# Designing a nanobody against acylphosphatase

The target is acylphosphatase from Leptospiraceae: MDSASPQISSLRIVVHGRVQGVGFRQFTAGKARQYRIRGQVRNMPDGTVECIALADEATMKRFLADLQKGPLFSRVDRVITEKIQATEVPDFRIVY

The starting nanobody, numbered sequentially along its chain: EVQLVESGGGLVQAGGSLRLSCVASGITISGNDMAWYRQPPGNERDWVATIHKRLIAYADSVKGRFTVSRDNAKNTLYLQMNSLEPEDTATYYCWDRENDIWGQGTLVTVSS

Predicted structure:
Amino acid sequence: MDSASPQISSLRIVVHGRVQGVGFRQFTAGKARQYRIRGQVRNMPDGTVECIALADEATMKRFLADLQKGPLFSRVDRVITEKIQATEVPDFRIVY
Amino acid sequence: EVQLVESGGGLVQAGGSLRLSCVASGITISGNDMAWYRQPPGNERDWVATIHKRLIAYADSVKGRFTVSRDNAKNTLYLQMNSLEPEDTATYYCWDRENDIWGQGTLVTVSS
Repeated sequence: MDSASPQISSLRIVVHGRVQGVGFRQFTAGKARQYRIRGQVRNMPDGTVECIALADEATMKRFLADLQKGPLFSRVDRVITEKIQATEVPDFRIVY
Repeated sequence: EVQLVESGGGLVQAGGSLRLSCVASGITISGNDMAWYRQPPGNERDWVATIHKRLIAYADSVKGRFTVSRDNAKNTLYLQMNSLEPEDTATYYCWDRENDIWGQGTLVTVSS
């Protein structure tokens, strides 16, 4: 077993529900900055919120749990994740 | 008038390479959040890659084989596809995610 440094995971996360117009992107960015997660979050034309996140597996698990809860006035129906490969970026941004 | 037009598709043997182009007109795509999607015959449209500024992300199924780039002077987004496999057979679409504009697609067929 390799017990070296945690490996960085990259996920594309798509959140379904009442998730636009309820501060979801700001909530996501706040959590990402708290955890020092890199990536971006944006609203999608189909009403979902897409987040691309780079973090170690333990941090990612906590982040996903927060996204499942969402901010006040949201209703998260489903969180779909997809393993991806992504370039390193310096921060986490909201994309409009 | 505002269009994305994909080209570069065709028939290729497994292991081969193709470069797809997505030329924008009526808008400038420099710096835009752009994506490539593909739709295999009889299936749903699948995300392939996204490029937004320094962020470039790929579906795990194409990692190491596909490379997204753009040429701002030509207002063009590219998808370099290497080591093509039969499961890469699909119609490939580019998408300007900021303006919600899709191209018409270009067909890639990979034969074994």

Every structure and outcome here is a prediction model's judgment of the interface, and none is a laboratory measurement.

## Round 1: K53D

The binder's Lys53, in CDR2, sits near the target's similarly charged Arg93. What happens when K53D reverses its charge?

Prediction: The variant underperforms the starting design in silico. Asp53 finds no steady partner, so the possible salt bridge does not appear. The contacts do not explain the decline.

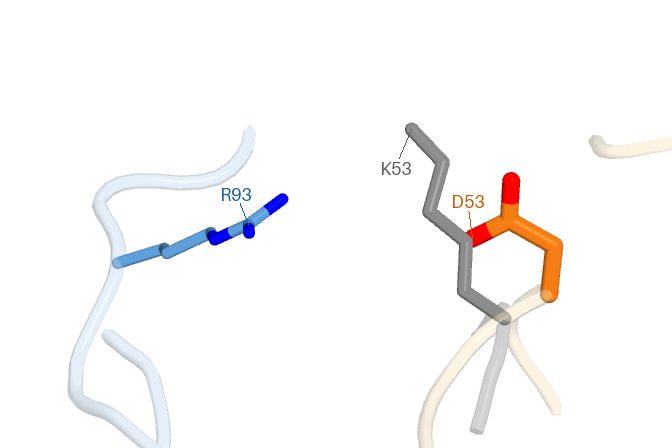
K53D near the target's Arg93, with old side chains gray, new ones orange and target residues blue. In every panel, a dashed line is a polar contact in that particular model; only those that persist from model to model count as bonds in the text.

## Round 2: A57V and D100H

The binder's Ala57 (CDR2) rests against the target's Ala86, and its Asp100 (CDR3) against the target's Pro45. How do A57V and D100H fare together?

Prediction: The pair is far inferior by the score, and the model cannot place it reliably. Either larger side chain might crowd its neighbor, but their effects cannot be separated.

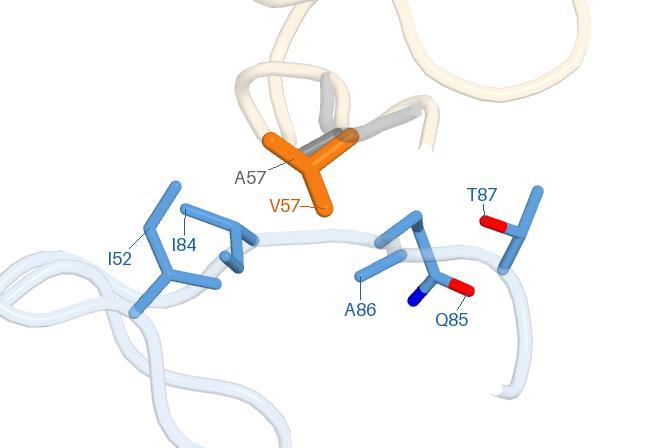
A57V laid onto the earlier design's pose, with target residues Ile52 and Ile84 to Thr87.

## Round 3: Y58G

The backbone of the binder's Tyr58, in CDR2, hydrogen-bonds to the backbone of the target's Gln85. What follows when Y58G removes the side chain?

Prediction: This variant outperforms the start in silico and becomes the running best. Gly58 keeps the backbone bond, which needs no side chain, and the binder's Asp60 gains a hydrogen bond to Gln85. Losing the ring may let this stretch settle against the target's strand.

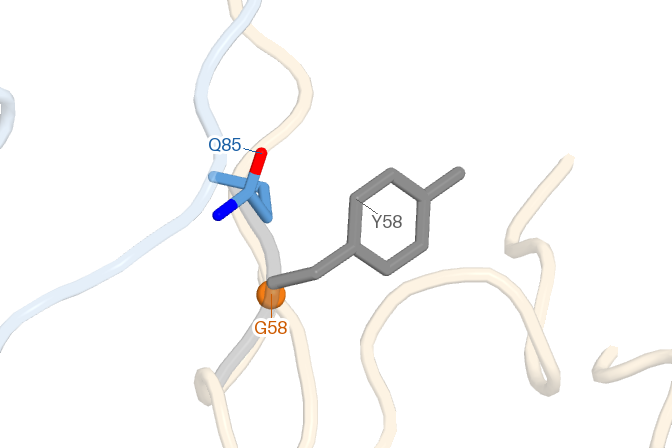
Y58G beside the target's Gln85.

## Round 4: L55Y and I56H

In the binder's CDR2, Leu55 nestles among the target's Gln40, Ile52 and Val89, while Ile56 touches the target's Thr87 and forms backbone hydrogen bonds with it. What do L55Y and I56H do?

Prediction: By the model, this design is much less likely to bind than the running best. No dependable pose emerges. Tyrosine may be too bulky or polar for leucine's largely hydrophobic site, though either replacement could be responsible.

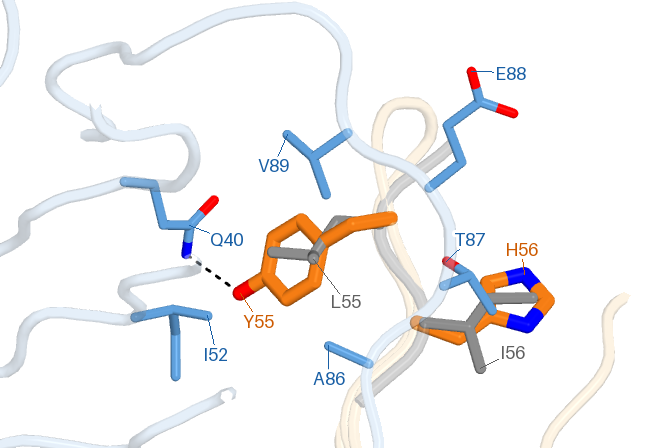
L55Y and I56H with the target's Gln40, Ile52, Ala86, Thr87 and Val89.

## Round 5: N32D and R97E

The binder's Asn32 (CDR1) has no lasting target contact. Its Arg97 (CDR3) forms a salt bridge with the target's Glu50 and lies along the target's Arg42, making a backbone hydrogen bond despite their shared charge. How does the interface respond to N32D and R97E?

Prediction: The variant badly underperforms in silico, and its placement is uncertain. Glu97 would put a negative charge beside Glu50, a plausible cause, although Asp32 may contribute.

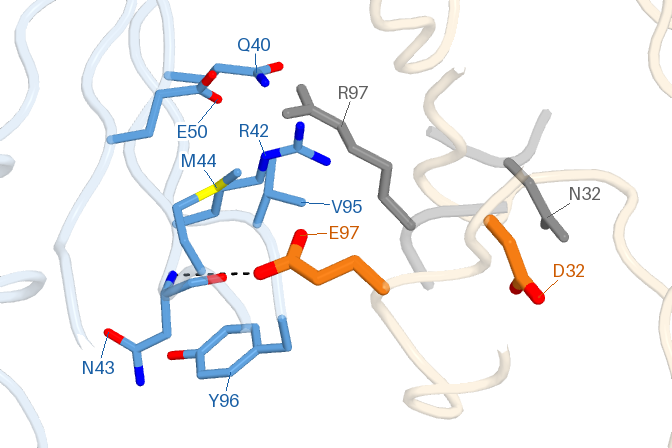
N32D and R97E with the target's Gln40, Arg42, Met44 and Glu50.

## Round 6: G58R and R97K

The binder's Gly58 pairs with the backbone of the target's Gln85, and its Arg97 engages the target's Arg42 and Glu50. Where do G58R and R97K leave the design?

Prediction: Superior by the score, it becomes the running best. Arg58 keeps the backbone pairing. Lys97 retains the salt bridge and the packing against Arg42, losing both the backbone bond and the close approach of like charges.

The binder's Asp33 now presses against Arg42, though it also nears the negative Glu50, and the binder's Thr50 meets the target's Ile52. Lysine's smaller charged tip may fit better beside Arg42, but neither replacement can be credited alone.

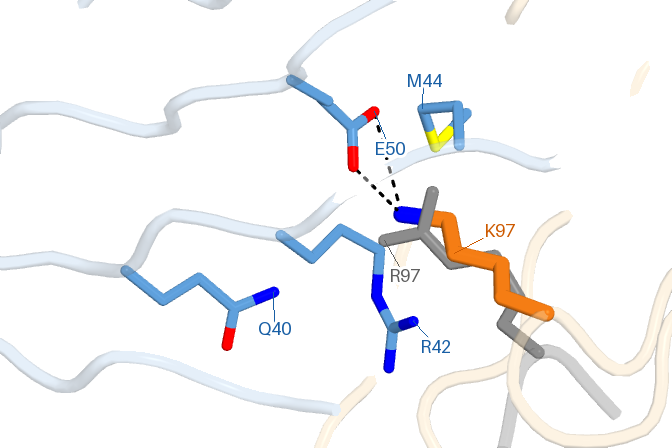
R97K among the target's Gln40, Arg42, Met44 and Glu50.

## Round 7: I56H

The binder's Ile56 lies against the target's Thr87 and holds it through backbone hydrogen bonds. What does I56H do by itself?

Prediction: The two designs are about level by the score, and the running best keeps Ile56. Histidine preserves the same contacts, probably because the bonds depend on the main chain. This points toward L55Y as the problem in round 4, although the background has since changed.

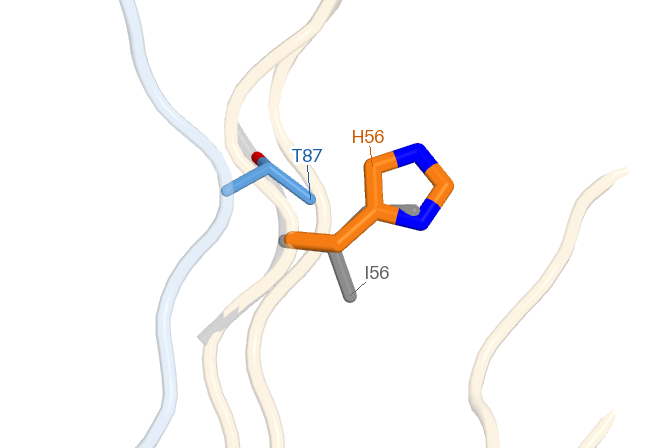
I56H beside the target's Thr87.

## Round 8: K53R

The binder's Lys53 still sits near the target's Arg93. Does K53R, which keeps the positive charge, make a difference?

Prediction: The variant performs much like the running best in silico and is not adopted. Arg53 stays near Arg93, suggesting that either basic residue is tolerated here.

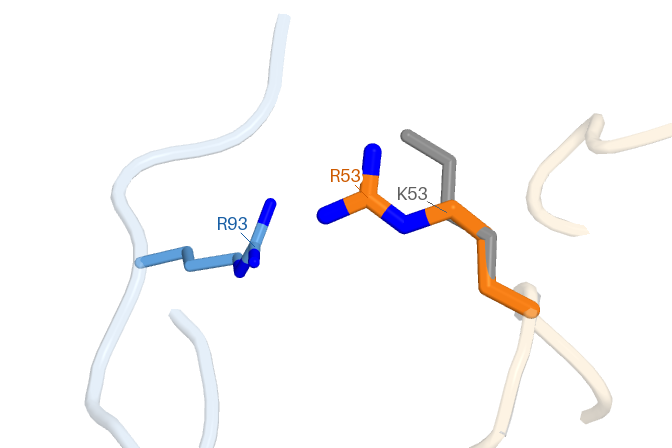
K53R near the target's Arg93.

## Round 9: H52L

The binder's His52, in CDR2, hydrogen-bonds to the target's Gln40 and touches the target's Val95. What is the effect of H52L?

Prediction: Binding becomes far less likely, by the model, which finds no convincing arrangement for the complex. Leucine could offer Val95 a hydrophobic surface, but its side chain cannot hydrogen-bond to Gln40. That polar link is probably important.

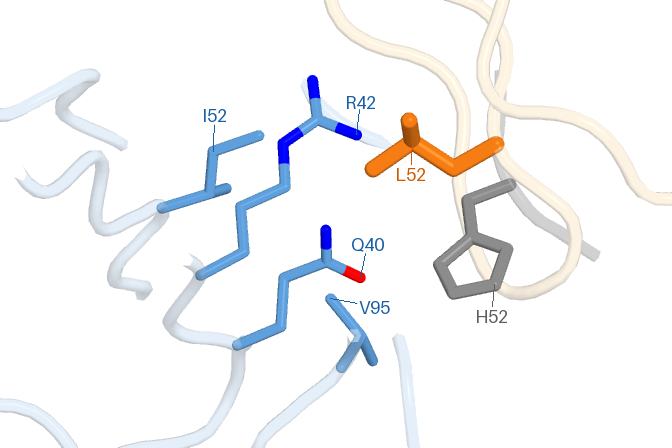
H52L with the target's Gln40, Arg42, Ile52 and Val95.

## Round 10: L55F

The binder's Leu55 fits against the target's Gln40, Ile52 and Val89. How does L55F, a larger hydrophobic replacement, compare?

Prediction: It is far inferior by the score. Phe55 keeps those neighbors and also reaches the target's Ala86, but two other packing contacts disappear: binder Thr50 with target Ile52, and binder Ile56 with target Thr87. The rigid ring may wedge the surfaces apart.

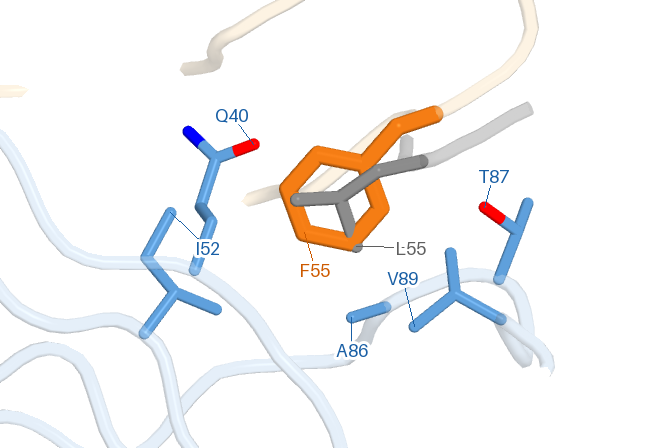
L55F among the target's Gln40, Ile52, Ala86, Thr87 and Val89.

## Round 11: A57G

The binder's Ala57 contacts the target's Ala86. What happens when A57G takes away its methyl group?

Prediction: The design underperforms by a wide margin in silico and has no reliable pose. Glycine may leave a gap and loosen the backbone between the binder's hydrogen-bonding residues 56 and 58. Together with the tentative evidence from valine in round 2, this suggests a site sized for alanine.

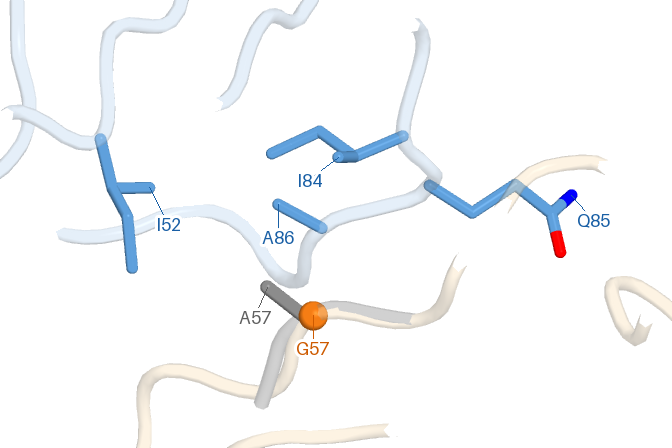
A57G laid onto the earlier design's pose, with the target's Ile52, Ile84, Gln85 and Ala86.

## Round 12: I56Q and D100V

The binder's Ile56 touches and hydrogen-bonds to the target's Thr87, while its Asp100 meets the target's Pro45. What comes of combining I56Q and D100V?

Prediction: This pair is much less likely to bind, by the model, and cannot be positioned with confidence. Position 56 has tolerated histidine, and Asp100 was also replaced in round 2, so suspicion falls on D100V. Neither replacement is isolated, however.

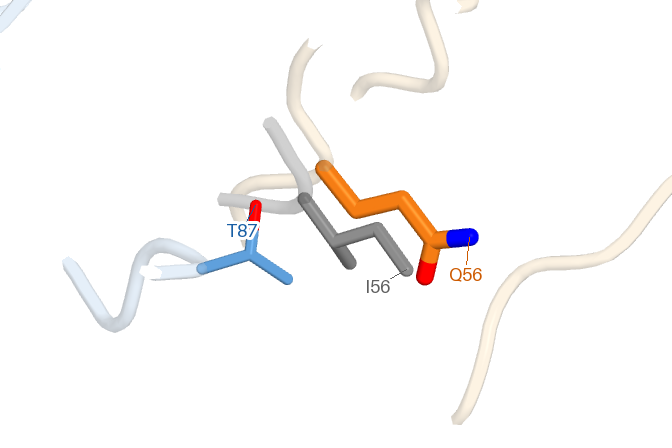
I56Q beside the target's Thr87.

## Round 13: I56K and E98D

The binder's Ile56 pairs with the target's Thr87, while its Glu98, in CDR3, only grazes the target's Arg42 and Tyr96. How do I56K and E98D perform?

Prediction: Together they outperform the running best in silico and take its place. Lys56 preserves the Thr87 contacts, Asp98 forms a salt bridge with Arg42, and the binder's Lys97 gains a backbone hydrogen bond to that arginine. The shorter acid may position its charge better, although I56K could share the credit.

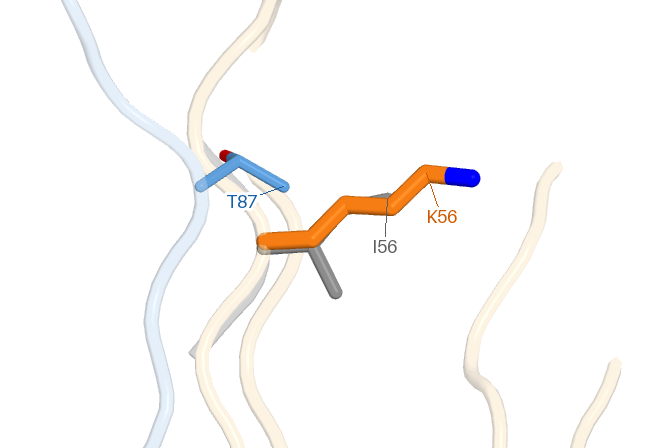
I56K beside the target's Thr87.

## Round 14: K97P

The binder's Lys97 now lies against the target's Arg42 and Met44, with a backbone hydrogen bond to Arg42 and a salt bridge to Glu50. What does K97P change?

Prediction: By the score, the variant is far inferior. Of those contacts, Pro97 retains only the packing against Arg42. Proline has neither the charge nor the reach to pair with Glu50, and its ring may also distort the loop.

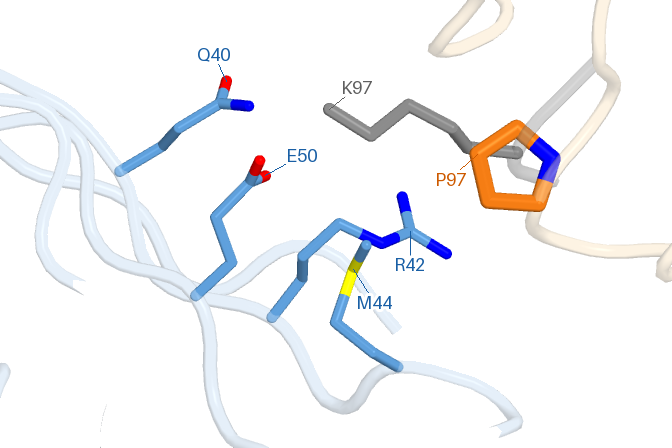
K97P with the target's Gln40, Arg42, Met44 and Glu50.

## Round 15: D33N

The binder's Asp33, in CDR1, hydrogen-bonds to the target's Gln40 and forms a close salt bridge with Arg42, while sitting near the negative Glu50. How does D33N, neutral but similar in shape, fare?

Prediction: It heavily underperforms in silico. Asn33 merely brushes the target's Gln40, Arg42 and Val95, and the binder's Thr50 leaves the target's Ile52. Attraction to Arg42 apparently outweighs any repulsion from Glu50.

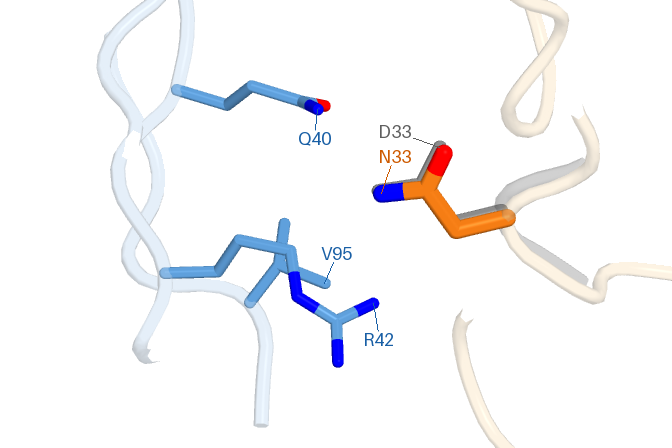
D33N with the target's Gln40, Arg42 and Val95.

## Round 16: K97E

The binder's Lys97 touches the target's Arg42 and Met44 and pairs with Glu50. With both charges nearby on the target, what does K97E do?

Prediction: The model rates binding as far less likely and settles on no trustworthy pose. Glutamate cannot replace the salt bridge to Glu50 and probably repels it. This supports the suspicion about R97E in round 5.

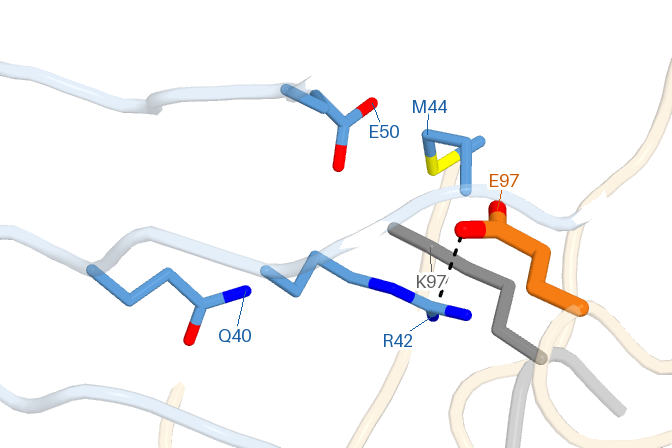
K97E with the target's Gln40, Arg42, Met44 and Glu50.

## Round 17: R54K and L55H

In the binder's CDR2, Arg54 makes a backbone hydrogen bond with the target's Thr87, and Leu55 contacts the target's Gln40, Ile52 and Val89. What results from R54K and L55H?

Prediction: The combination is greatly inferior by the score, with its pose left unresolved. Like tyrosine and phenylalanine, histidine may be the wrong shape for position 55, and it is polar as well. The contribution of R54K remains unknown.

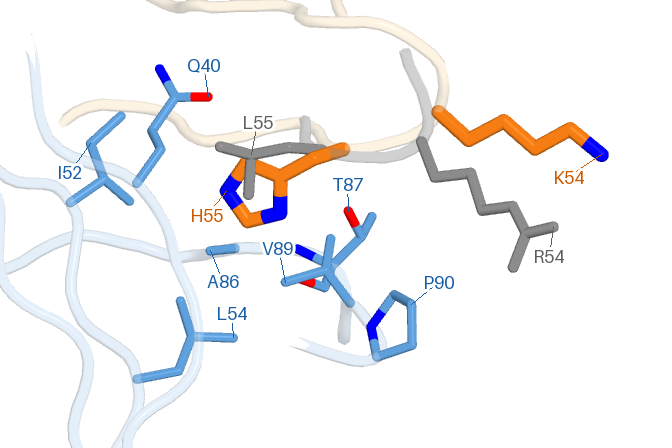
R54K and L55H laid onto the earlier design's pose, with the target's Gln40, Ile52, Thr87, Val89 and Pro90.

## Round 18: D33S

The binder's Asp33 links the target's Gln40 and Arg42. How does D33S, with its small hydroxyl side chain, compare?

Prediction: In silico, it underperforms severely. Ser33 makes only faint contact with either residue, and the binder's Thr50 again loses the target's Ile52. Both neutral replacements behave alike, suggesting that this position needs the negative charge.

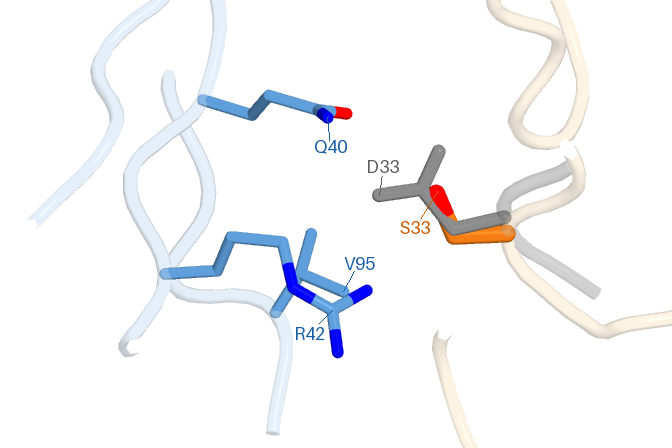
D33S with the target's Gln40, Arg42 and Val95.

## Round 19: K97E and D98E

The binder's Lys97 forms a salt bridge with the target's Glu50 and touches Arg42 and Met44, while its Asp98 pairs with Arg42. What happens with K97E and D98E together?

Prediction: The variant is far less likely to bind, by the model. Glu97 forms a salt bridge with Arg42, but the Glu50 bridge is gone and Glu98 has no stable partner. The binder's Asp33 loses its bond to the target's Gln40, and the binder's Thr50 parts from the target's Ile52.

The binder's Arg54 gains hydrogen bonds to the backbone of the target's Gly39 and Asp91, plus a salt bridge with Asp91. The binder seems to shift, and its new contacts apparently cannot make up for the losses.

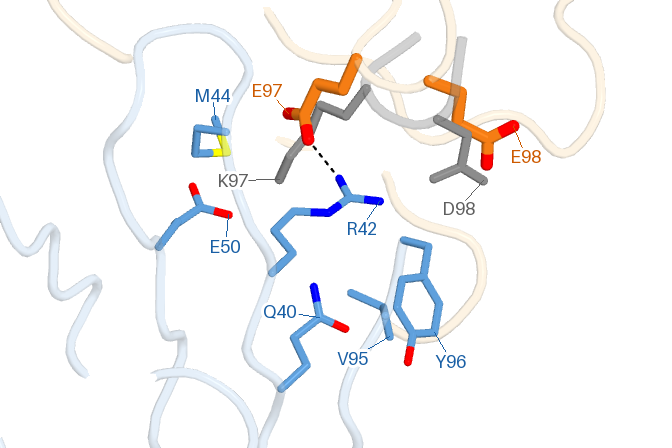
K97E and D98E with the target's Gln40, Arg42, Met44, Glu50 and Tyr96.

## The final design

The overall best comes from round 13 and carries I56K, Y58R, R97K and E98D relative to the start. It is far superior to the starting design by the score, and its interface is predicted with confidence.

Its sequence is: EVQLVESGGGLVQAGGSLRLSCVASGITISGNDMAWYRQPPGNERDWVATIHKRLKARADSVKGRFTVSRDNAKNTLYLQMNSLEPEDTATYYCWDKDNDIWGQGTLVTVSS

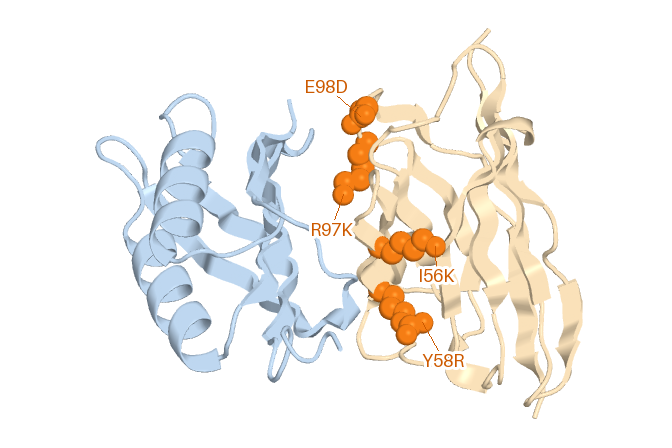
The final complex, with the target pale blue, the binder pale orange and side chains that differ from the start as orange spheres.

## What this target wants from a binder

The predictions favor complementary charges around the target's Arg42 and Glu50. On the binder, that means aspartate at 33 and a positive residue at 97, with Lys97 and Asp98 each arriving in an improved pair. The binder's His52 joins Asp33 in hydrogen-bonding to the target's Gln40.

They also favor a snug CDR2, with Leu55 against the target's Ile52 and Val89 and Ala57 against its Ala86. Binder positions 56 and 58 bond through the backbone to the target's Thr87 and Gln85 and accept varied side chains, while 53 takes lysine or arginine.

The binder's Tyr37 and Trp47 meet the target's Arg12, and its Trp95 covers the target's Met44 and Pro45, but these go untested. Asp100 is worth keeping, though it is only ever replaced alongside another residue.

In the binder, the predictions argue against neutralizing 33, placing glutamate or proline at 97, or using leucine at 52, aspartate at 53, an aromatic ring at 55 or glycine at 57.